Interviewer: Which surface of the target does the binder cover?

Designer: A helix, the long loop after it and a neighbouring strand, on the BTB/POZ domain from Ceratobasidium sp. AG-Ba. All structures and shifts in binding here are computed, not measured.

Interviewer: The target reads: MQSSSTPAPDAKASSSEDKSSSEFNADNEHKVHFYNDGNIVLNLQGRLFRVHKSVLSLHSRVFSDMFSLALPPSDAEDADEVQLHDDALKFARVLDALYKGM

The starting nanobody reads: QVQLVESGGGLVQAGGSLRLSCAASESLSSLYLVGWFRQAPGPEREFVATILIAFGITYYRNSVKGRFTISRDNAKNTVYLQMNNMKPEDTAVYYCAAIPRYYYDSERRFGYWGQGTQVTVSS

Predicted complex (target, then binder):
Amino acid sequence: MQSSSTPAPDAKASSSEDKSSSEFNADNEHKVHFYNDGNIVLNLQGRLFRVHKSVLSLHSRVFSDMFSLALPPSDAEDADEVQLHDDALKFARVLDALYKGM
Amino acid sequence: QVQLVESGGGLVQAGGSLRLSCAASESLSSLYLVGWFRQAPGPEREFVATILIAFGITYYRNSVKGRFTISRDNAKNTVYLQMNNMKPEDTAVYYCAAIPRYYYDSERRFGYWGQGTQVTVSS
């Protein structure tokens, strides 16, 4: 059972790239983490998530610090925006964990 | 102890652009968050934008998103605020401020402040 790392044909790098693009719609919005009631937009080099400040703040001191400097909620027209340089699929896995409670 | 010096303020017509610079006396890697704040006539200072130095994560007040861009140049120990499509309500003294990386847990607020630079947008 000690097979080498010889790759199977269907495990080529192209399949991982296809999985990447399938999580975002034509407007670059994530198909799962784009909530109608979200109050913060995360922009990862054009790929968008719309999520909740409270969820991010509960699980991340970085976001808690950033949002504690925000003005009072009288700014109600459009959601604030955070721009990230991280990989969008990697960050989607983080959001999976935060919203699933795992 | 980090010293911050703002420059690039001035008079600009509505719709115009300005670029503010915040030069730090030490490497930016010694900082956790750097932000731009502004104070118009009146007592309240308001948040404009911040950048998390280690990761380049940026956060913007809603009223400036799409018009203002915060960025950094680690080689020059400088943080910038590019202000485009400026409006009269952007008129204020702009301050650069920072949270040190070393004292992150014990100093969870902006403890280092520049002297400010005046920005005036004429209509």

Numbering is sequential along each chain, and every change is to the nanobody. The first round takes Leu33 to Tyr, in CDR1. Better or worse?

Designer: The start has no reliable pose, so Leu33 has no known partners. The prediction is worse, and the variant is no easier to place.

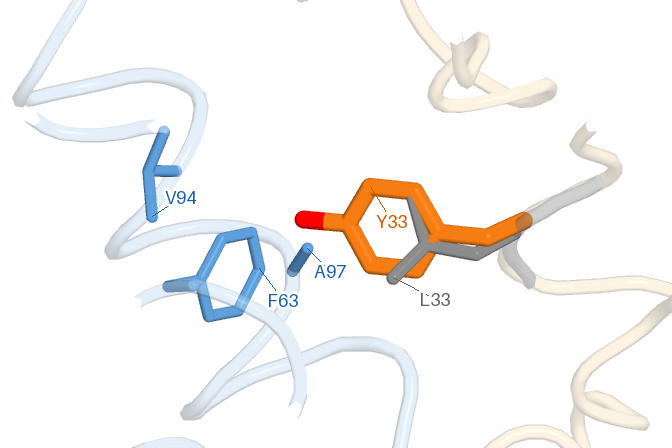
Leu33 to Tyr overlaid near target Phe63, Val94 and Ala97, with the old side chain gray, the new orange and target residues blue. These views use one predicted model apiece and draw its polar contacts as dashes; a bond that most other predictions lack is treated as absent in the text.

Interviewer: Which way does affinity move with Tyr104 to Ser and Phe110 to Val, in CDR3?

Designer: Likely downward. Neither version docks convincingly, so contacts cannot say why.

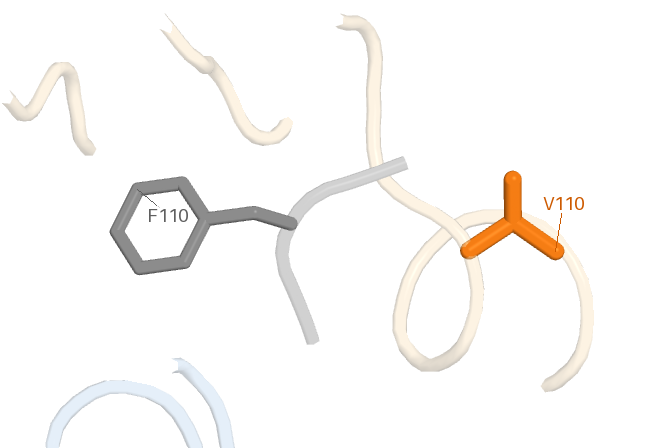
Phe110 to Val overlaid, with no target residue close enough to draw.

Interviewer: Would Tyr32 to Leu, in CDR1, with Phe110 to Ser leave binding unaffected?

Designer: No, predicted binding drops. There is still no dependable pose to interpret, so we keep the start.

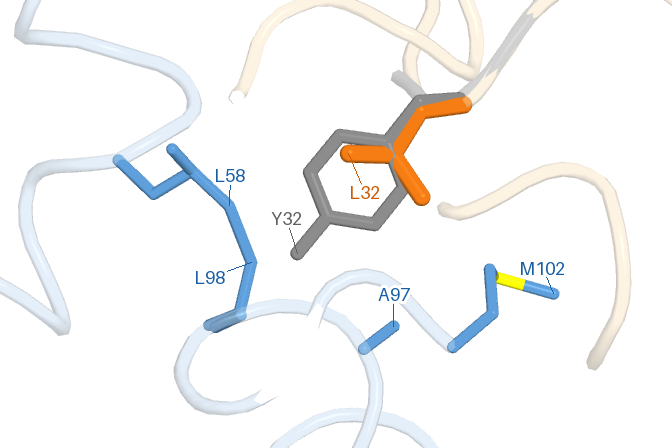
Tyr32 to Leu overlaid near target Leu58, Ala97, Leu98 and Met102.

Interviewer: Is Leu52 to Val, in CDR2, with Tyr104 to Arg better or worse?

Designer: Far better in prediction, and this becomes the working design. A clear pose emerges, with Val52 against Val62 and Met66 on the target's helix and Arg104 making no lasting contact. A shorter side chain may let the helix approach, though either change could be responsible.

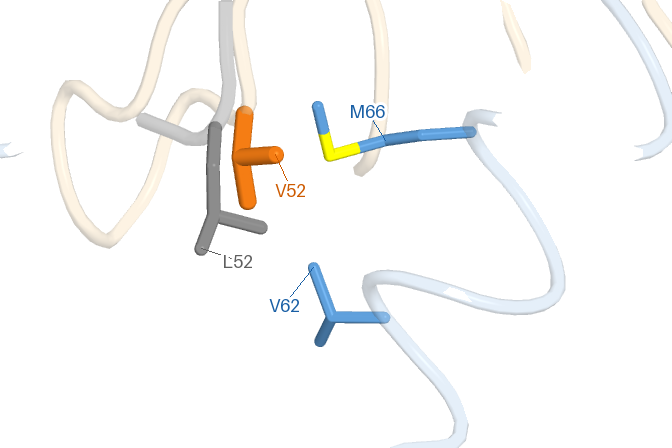
Leu52 to Val beside target Val62 and Met66.

Interviewer: Where do Tyr32 to Phe and Phe110 to Asn send affinity?

Designer: Tyr32 touches and hydrogen-bonds to target Asp65, while Phe110 rests on target Leu69. Predicted affinity falls sharply and the pose becomes uncertain. Losing the hydroxyl, the hydrophobic ring or both could explain it.

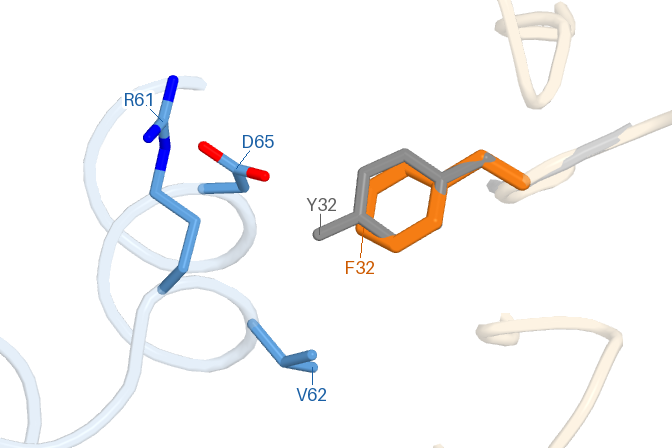
Tyr32 to Phe overlaid near target Arg61, Val62 and Asp65.

Interviewer: Does binding stay put with Tyr32 to Leu and Gly56 to Ser?

Designer: Besides Tyr32's bond, this involves CDR2's Gly56, whose backbone hydrogen-bonds to target His85. Modelled binding drops steeply, leaving no trustworthy pose. Leucine cannot bond to target Asp65, and serine may strain a backbone suited to glycine.

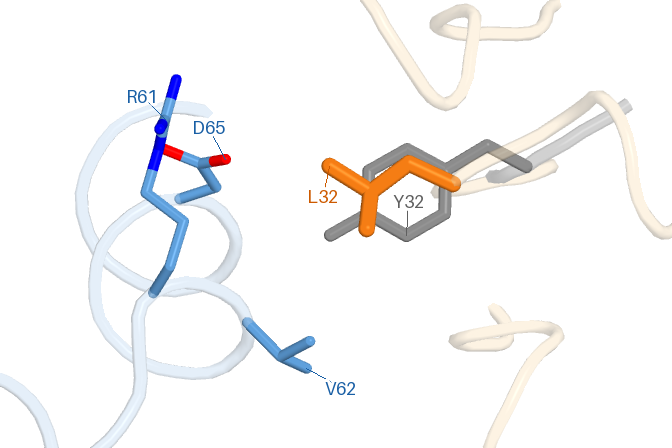
Tyr32 to Leu near target Arg61, Val62 and Asp65.

Interviewer: Does Asp105 to Ser, in CDR3, help or hurt?

Designer: Asp105 forms a salt bridge with target Arg61. The prediction is about the same, so we keep aspartate. Serine makes no steady contact, and our Tyr59 picks up target Glu81. The bridge seems dispensable, perhaps because water competes for the charges.

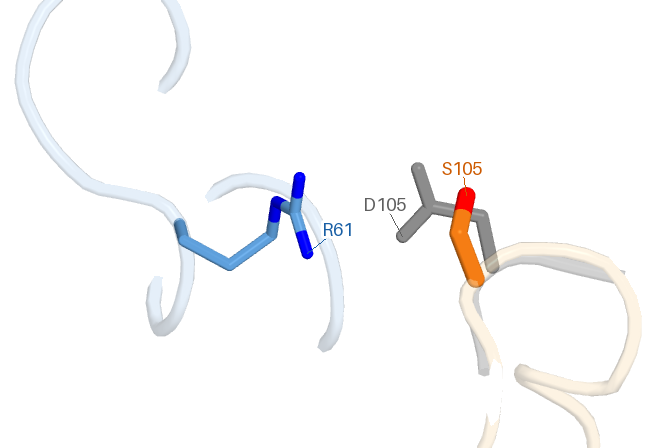
Asp105 to Ser beside target Arg61.

Interviewer: Which direction for Phe55 to Glu, in CDR2?

Designer: Phe55 only grazes target His85. Affinity likely rises, and the working design takes the change. Glutamate brushes target Val62 and His85, while our Tyr103 loses a hydrogen bond to target Asp65. These contacts don't explain the gain, though a charge may suit a largely unburied spot.

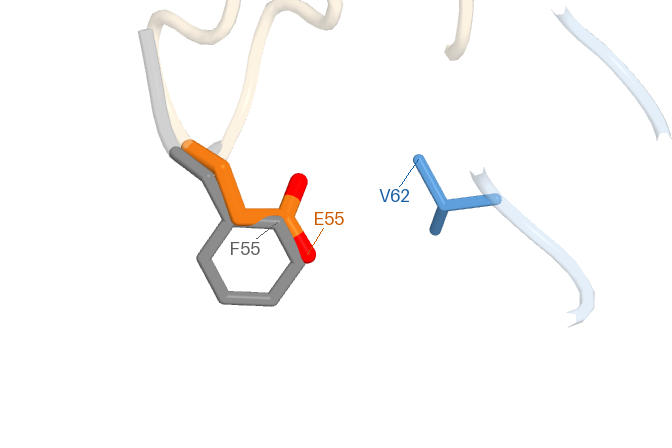
Phe55 to Glu beside target Val62.

Interviewer: Is binding indifferent to Arg104 to Pro?

Designer: Arg104 has no regular partner, and yes, computed binding is essentially unaffected. Proline finds none either, and our Arg108 slips off target Asp65. The position seems tolerant; arginine stays.

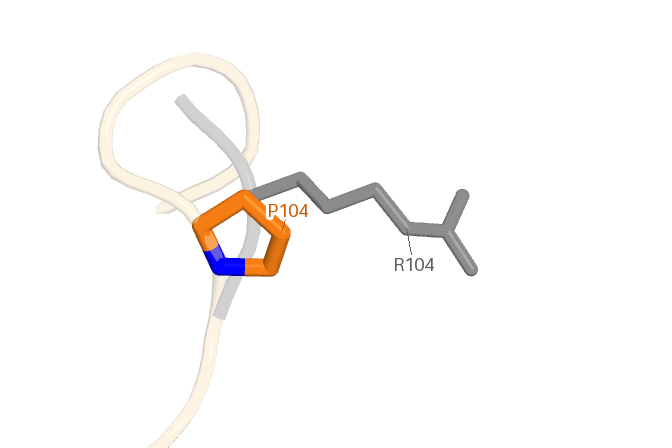
Arg104 to Pro, with no target residue close enough to draw.

Interviewer: Better or worse with Tyr32 to Ile and Phe110 to Pro?

Designer: These are the rings on target Asp65 and Leu69. The prediction is far worse, with no settled pose. Both holds on the helix probably suffer, and proline may also distort CDR3.

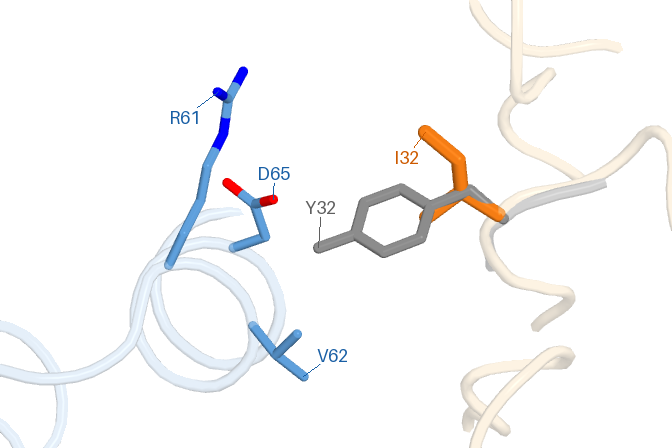
Tyr32 to Ile overlaid near target Arg61, Val62 and Asp65.

Interviewer: How does Ile57 to Phe, in CDR2, shift affinity?

Designer: Ile57 nestles against target Met66 and Leu84. Expected affinity goes far down. Phenylalanine keeps only Leu84, and despite new contacts elsewhere, hydrogen bonds to target Leu71, Pro72 and His85 disappear. The ring is probably too bulky to fit between helix and strand.

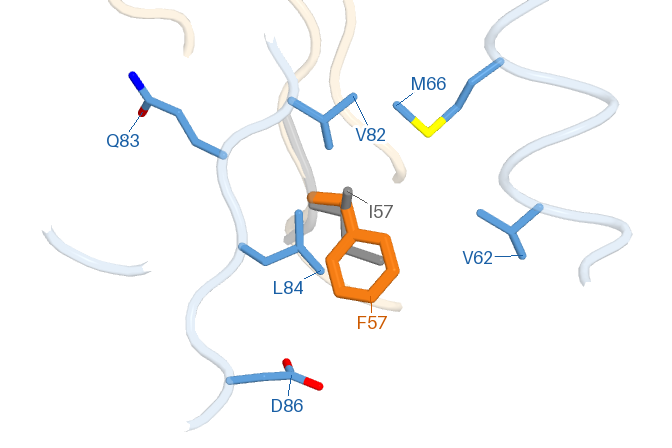
Ile57 to Phe among target Val62, Met66, Val82, Gln83, Leu84 and Asp86.

Interviewer: Would Tyr59 to Val, in CDR2, with Ile99 to Leu, in CDR3, leave binding alone?

Designer: Tyr59 lies among target Ile40, Met66, Phe67, Ala70 and Val82, and hydrogen-bonds to Asp80; Ile99 skims target Leu69. Predicted binding drops heavily. Leu99 still skims, but Val59 reaches only target Met66, Leu71 and Val82. Our Phe47 and Tyr60 lose their backbone bonds to target Leu71 and Glu81. An underfilled pocket is a plausible cause.

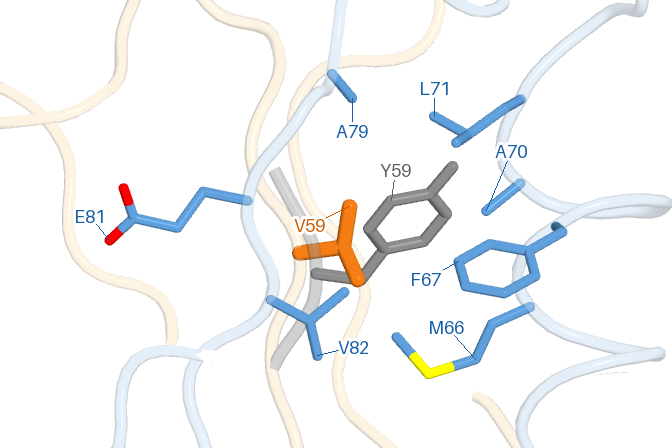
Tyr59 to Val among target Met66, Phe67, Ala70, Leu71, Ala79, Glu81 and Val82.

Interviewer: Is Tyr32 to Phe, by itself, better or worse?

Designer: That removes just the hydroxyl bonded to target Asp65. The prediction is far worse. The ring still touches Asp65, but the pose shifts and our Tyr59 leaves target Ile40 and Met66. That one hydroxyl appears to keep the nanobody aligned.

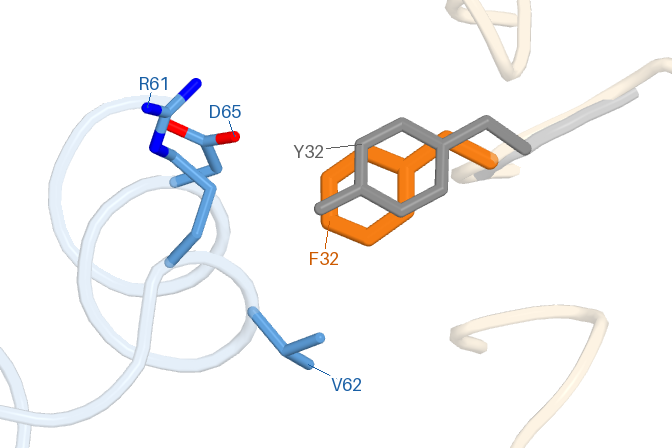
Tyr32 to Phe beside target Arg61, Val62 and Asp65.

Interviewer: Up or down for Gly56 to Lys with Tyr59 to Val?

Designer: Gly56 bonds to target His85, and Tyr59 fills the pocket. Likely far down. Lysine merely brushes target Gln83 and His85, valine makes its reduced contacts, and the Phe47 and Tyr60 backbone bonds break again. That repetition points toward valine without clearing lysine.

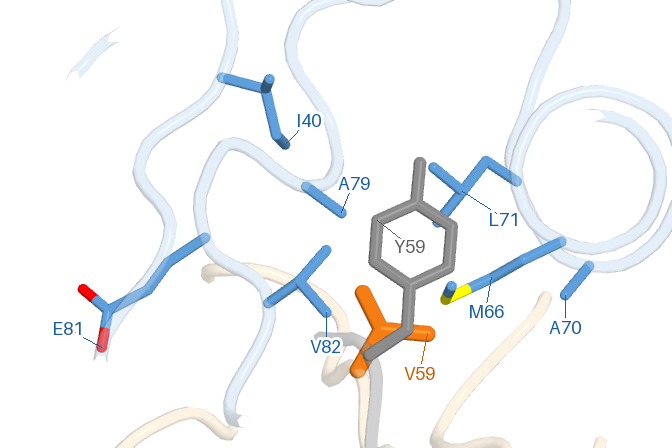
Tyr59 to Val among target Ile40, Met66, Ala70, Leu71, Ala79, Glu81 and Val82.

Interviewer: Is binding unchanged by Tyr59 to Ser with Tyr103 to Pro, in CDR3?

Designer: Unlike Tyr59, Tyr103 now has no steady partner. Modelled binding falls a long way. Proline makes no lasting contact, serine touches only target Leu71, and the same backbone bonds go. Serine is presumably too small and polar for the pocket.

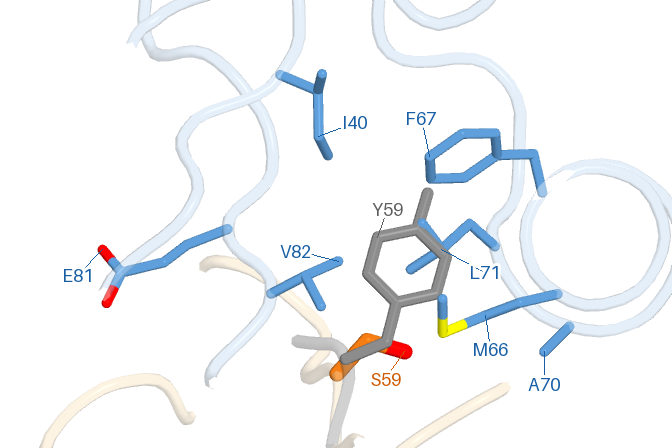
Tyr59 to Ser among target Ile40, Met66, Phe67, Ala70, Leu71, Glu81 and Val82.

Interviewer: Do Tyr32 to Leu and Tyr59 to Ile fare better or worse?

Designer: They replace the partner of target Asp65 and the pocket's occupant. Far worse, by prediction. The pose moves, leucine hardly reaches target Asp65 and Leu69, and isoleucine sits on target Ala79 and Val82. Either substitution could have unseated the nanobody.

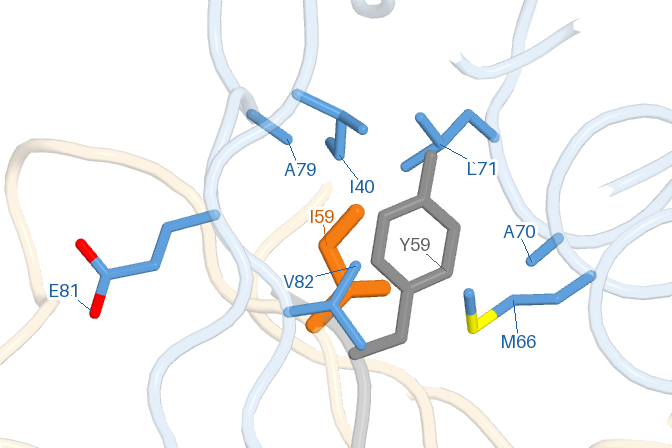
Tyr59 to Ile among target Ile40, Met66, Ala70, Leu71, Ala79, Glu81 and Val82.

Interviewer: Which way with Val52 to Ala and Phe110 to Tyr?

Designer: Val52 presses on target Val62 and Met66, and Phe110 on target Leu69. Affinity likely rises, and both changes join the working design. Tyrosine keeps Leu69. Alanine scarcely touches its neighbours, but our Leu33 and Thr50 now reach target Met66, and Leu33 also meets Asp65. Less bulk may let the helix settle closer, though the credit cannot be divided.

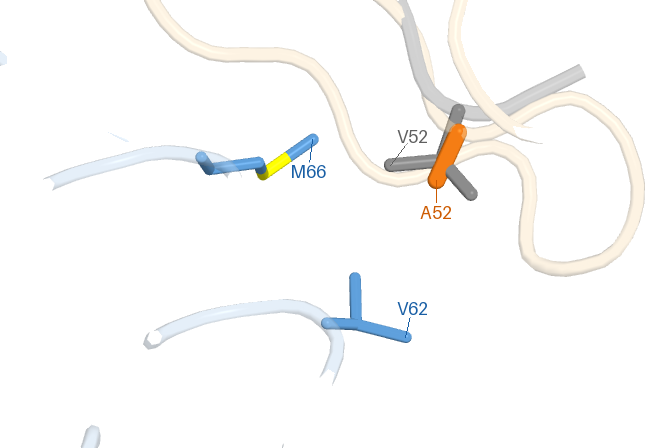
Val52 to Ala beside target Val62 and Met66.

Interviewer: Would Tyr59 to Leu leave binding unaffected?

Designer: Tyr59 still has its pocket and its bond to target Asp80. Yes, predicted binding is about the same, and tyrosine stays. Leucine contacts only target Met66 and Phe67, so in this design the ring and hydroxyl seem optional. Leucine may reach deeper than valine, serine or isoleucine, but those came with second changes on an earlier design.

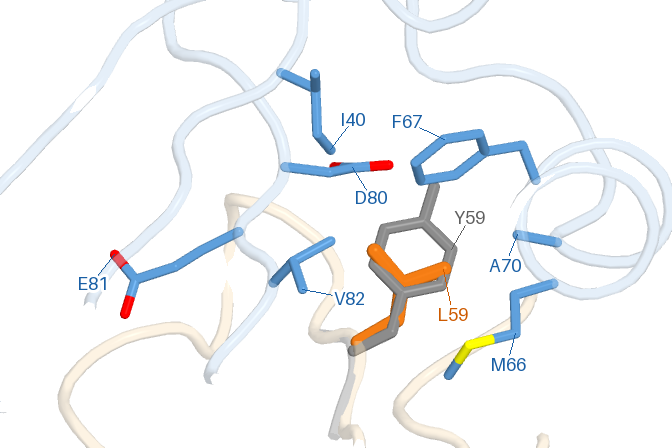
Tyr59 to Leu among target Ile40, Met66, Phe67, Ala70, Asp80, Glu81 and Val82.

Interviewer: Which design is best overall?

Designer: The one carrying Ala52, Glu55, Arg104 and Tyr110. It has a well-defined interface and is predicted to bind far better than the start.

Its sequence is: QVQLVESGGGLVQAGGSLRLSCAASESLSSLYLVGWFRQAPGPEREFVATIAIAEGITYYRNSVKGRFTISRDNAKNTVYLQMNNMKPEDTAVYYCAAIPRYYRDSERRYGYWGQGTQVTVSS

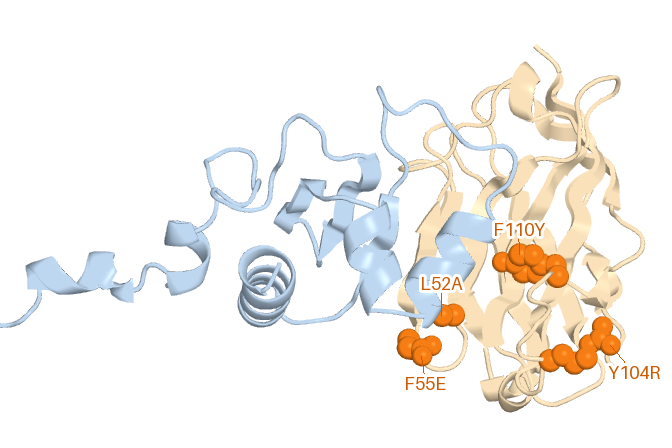
The final complex, target pale blue and nanobody pale orange, with side chains that differ from the start as orange spheres.

Interviewer: So what does this target want?

Designer: The predictions favor a close fit around its Met66. On the nanobody, that means a small residue at 52, isoleucine rather than phenylalanine at 57, and tyrosine or leucine at 59, reaching target Phe67. Tyr32 should keep its hydroxyl for target Asp65. An aromatic ring at 110 suits target Leu69, and glycine is the safer choice at 56, though neither position was changed alone.

The pose also features backbone bonds from our Phe47, Thr58 and Tyr60 to target Leu71, Gln83 and Glu81, and salt bridges from our Arg61 and Lys65 to target Asp80 and Asp78. Glutamate is favored over phenylalanine at 55, while 104 and 105 look forgiving. Avoid removing Tyr32's hydroxyl, crowding 57 or leaving the pocket at 59 underfilled.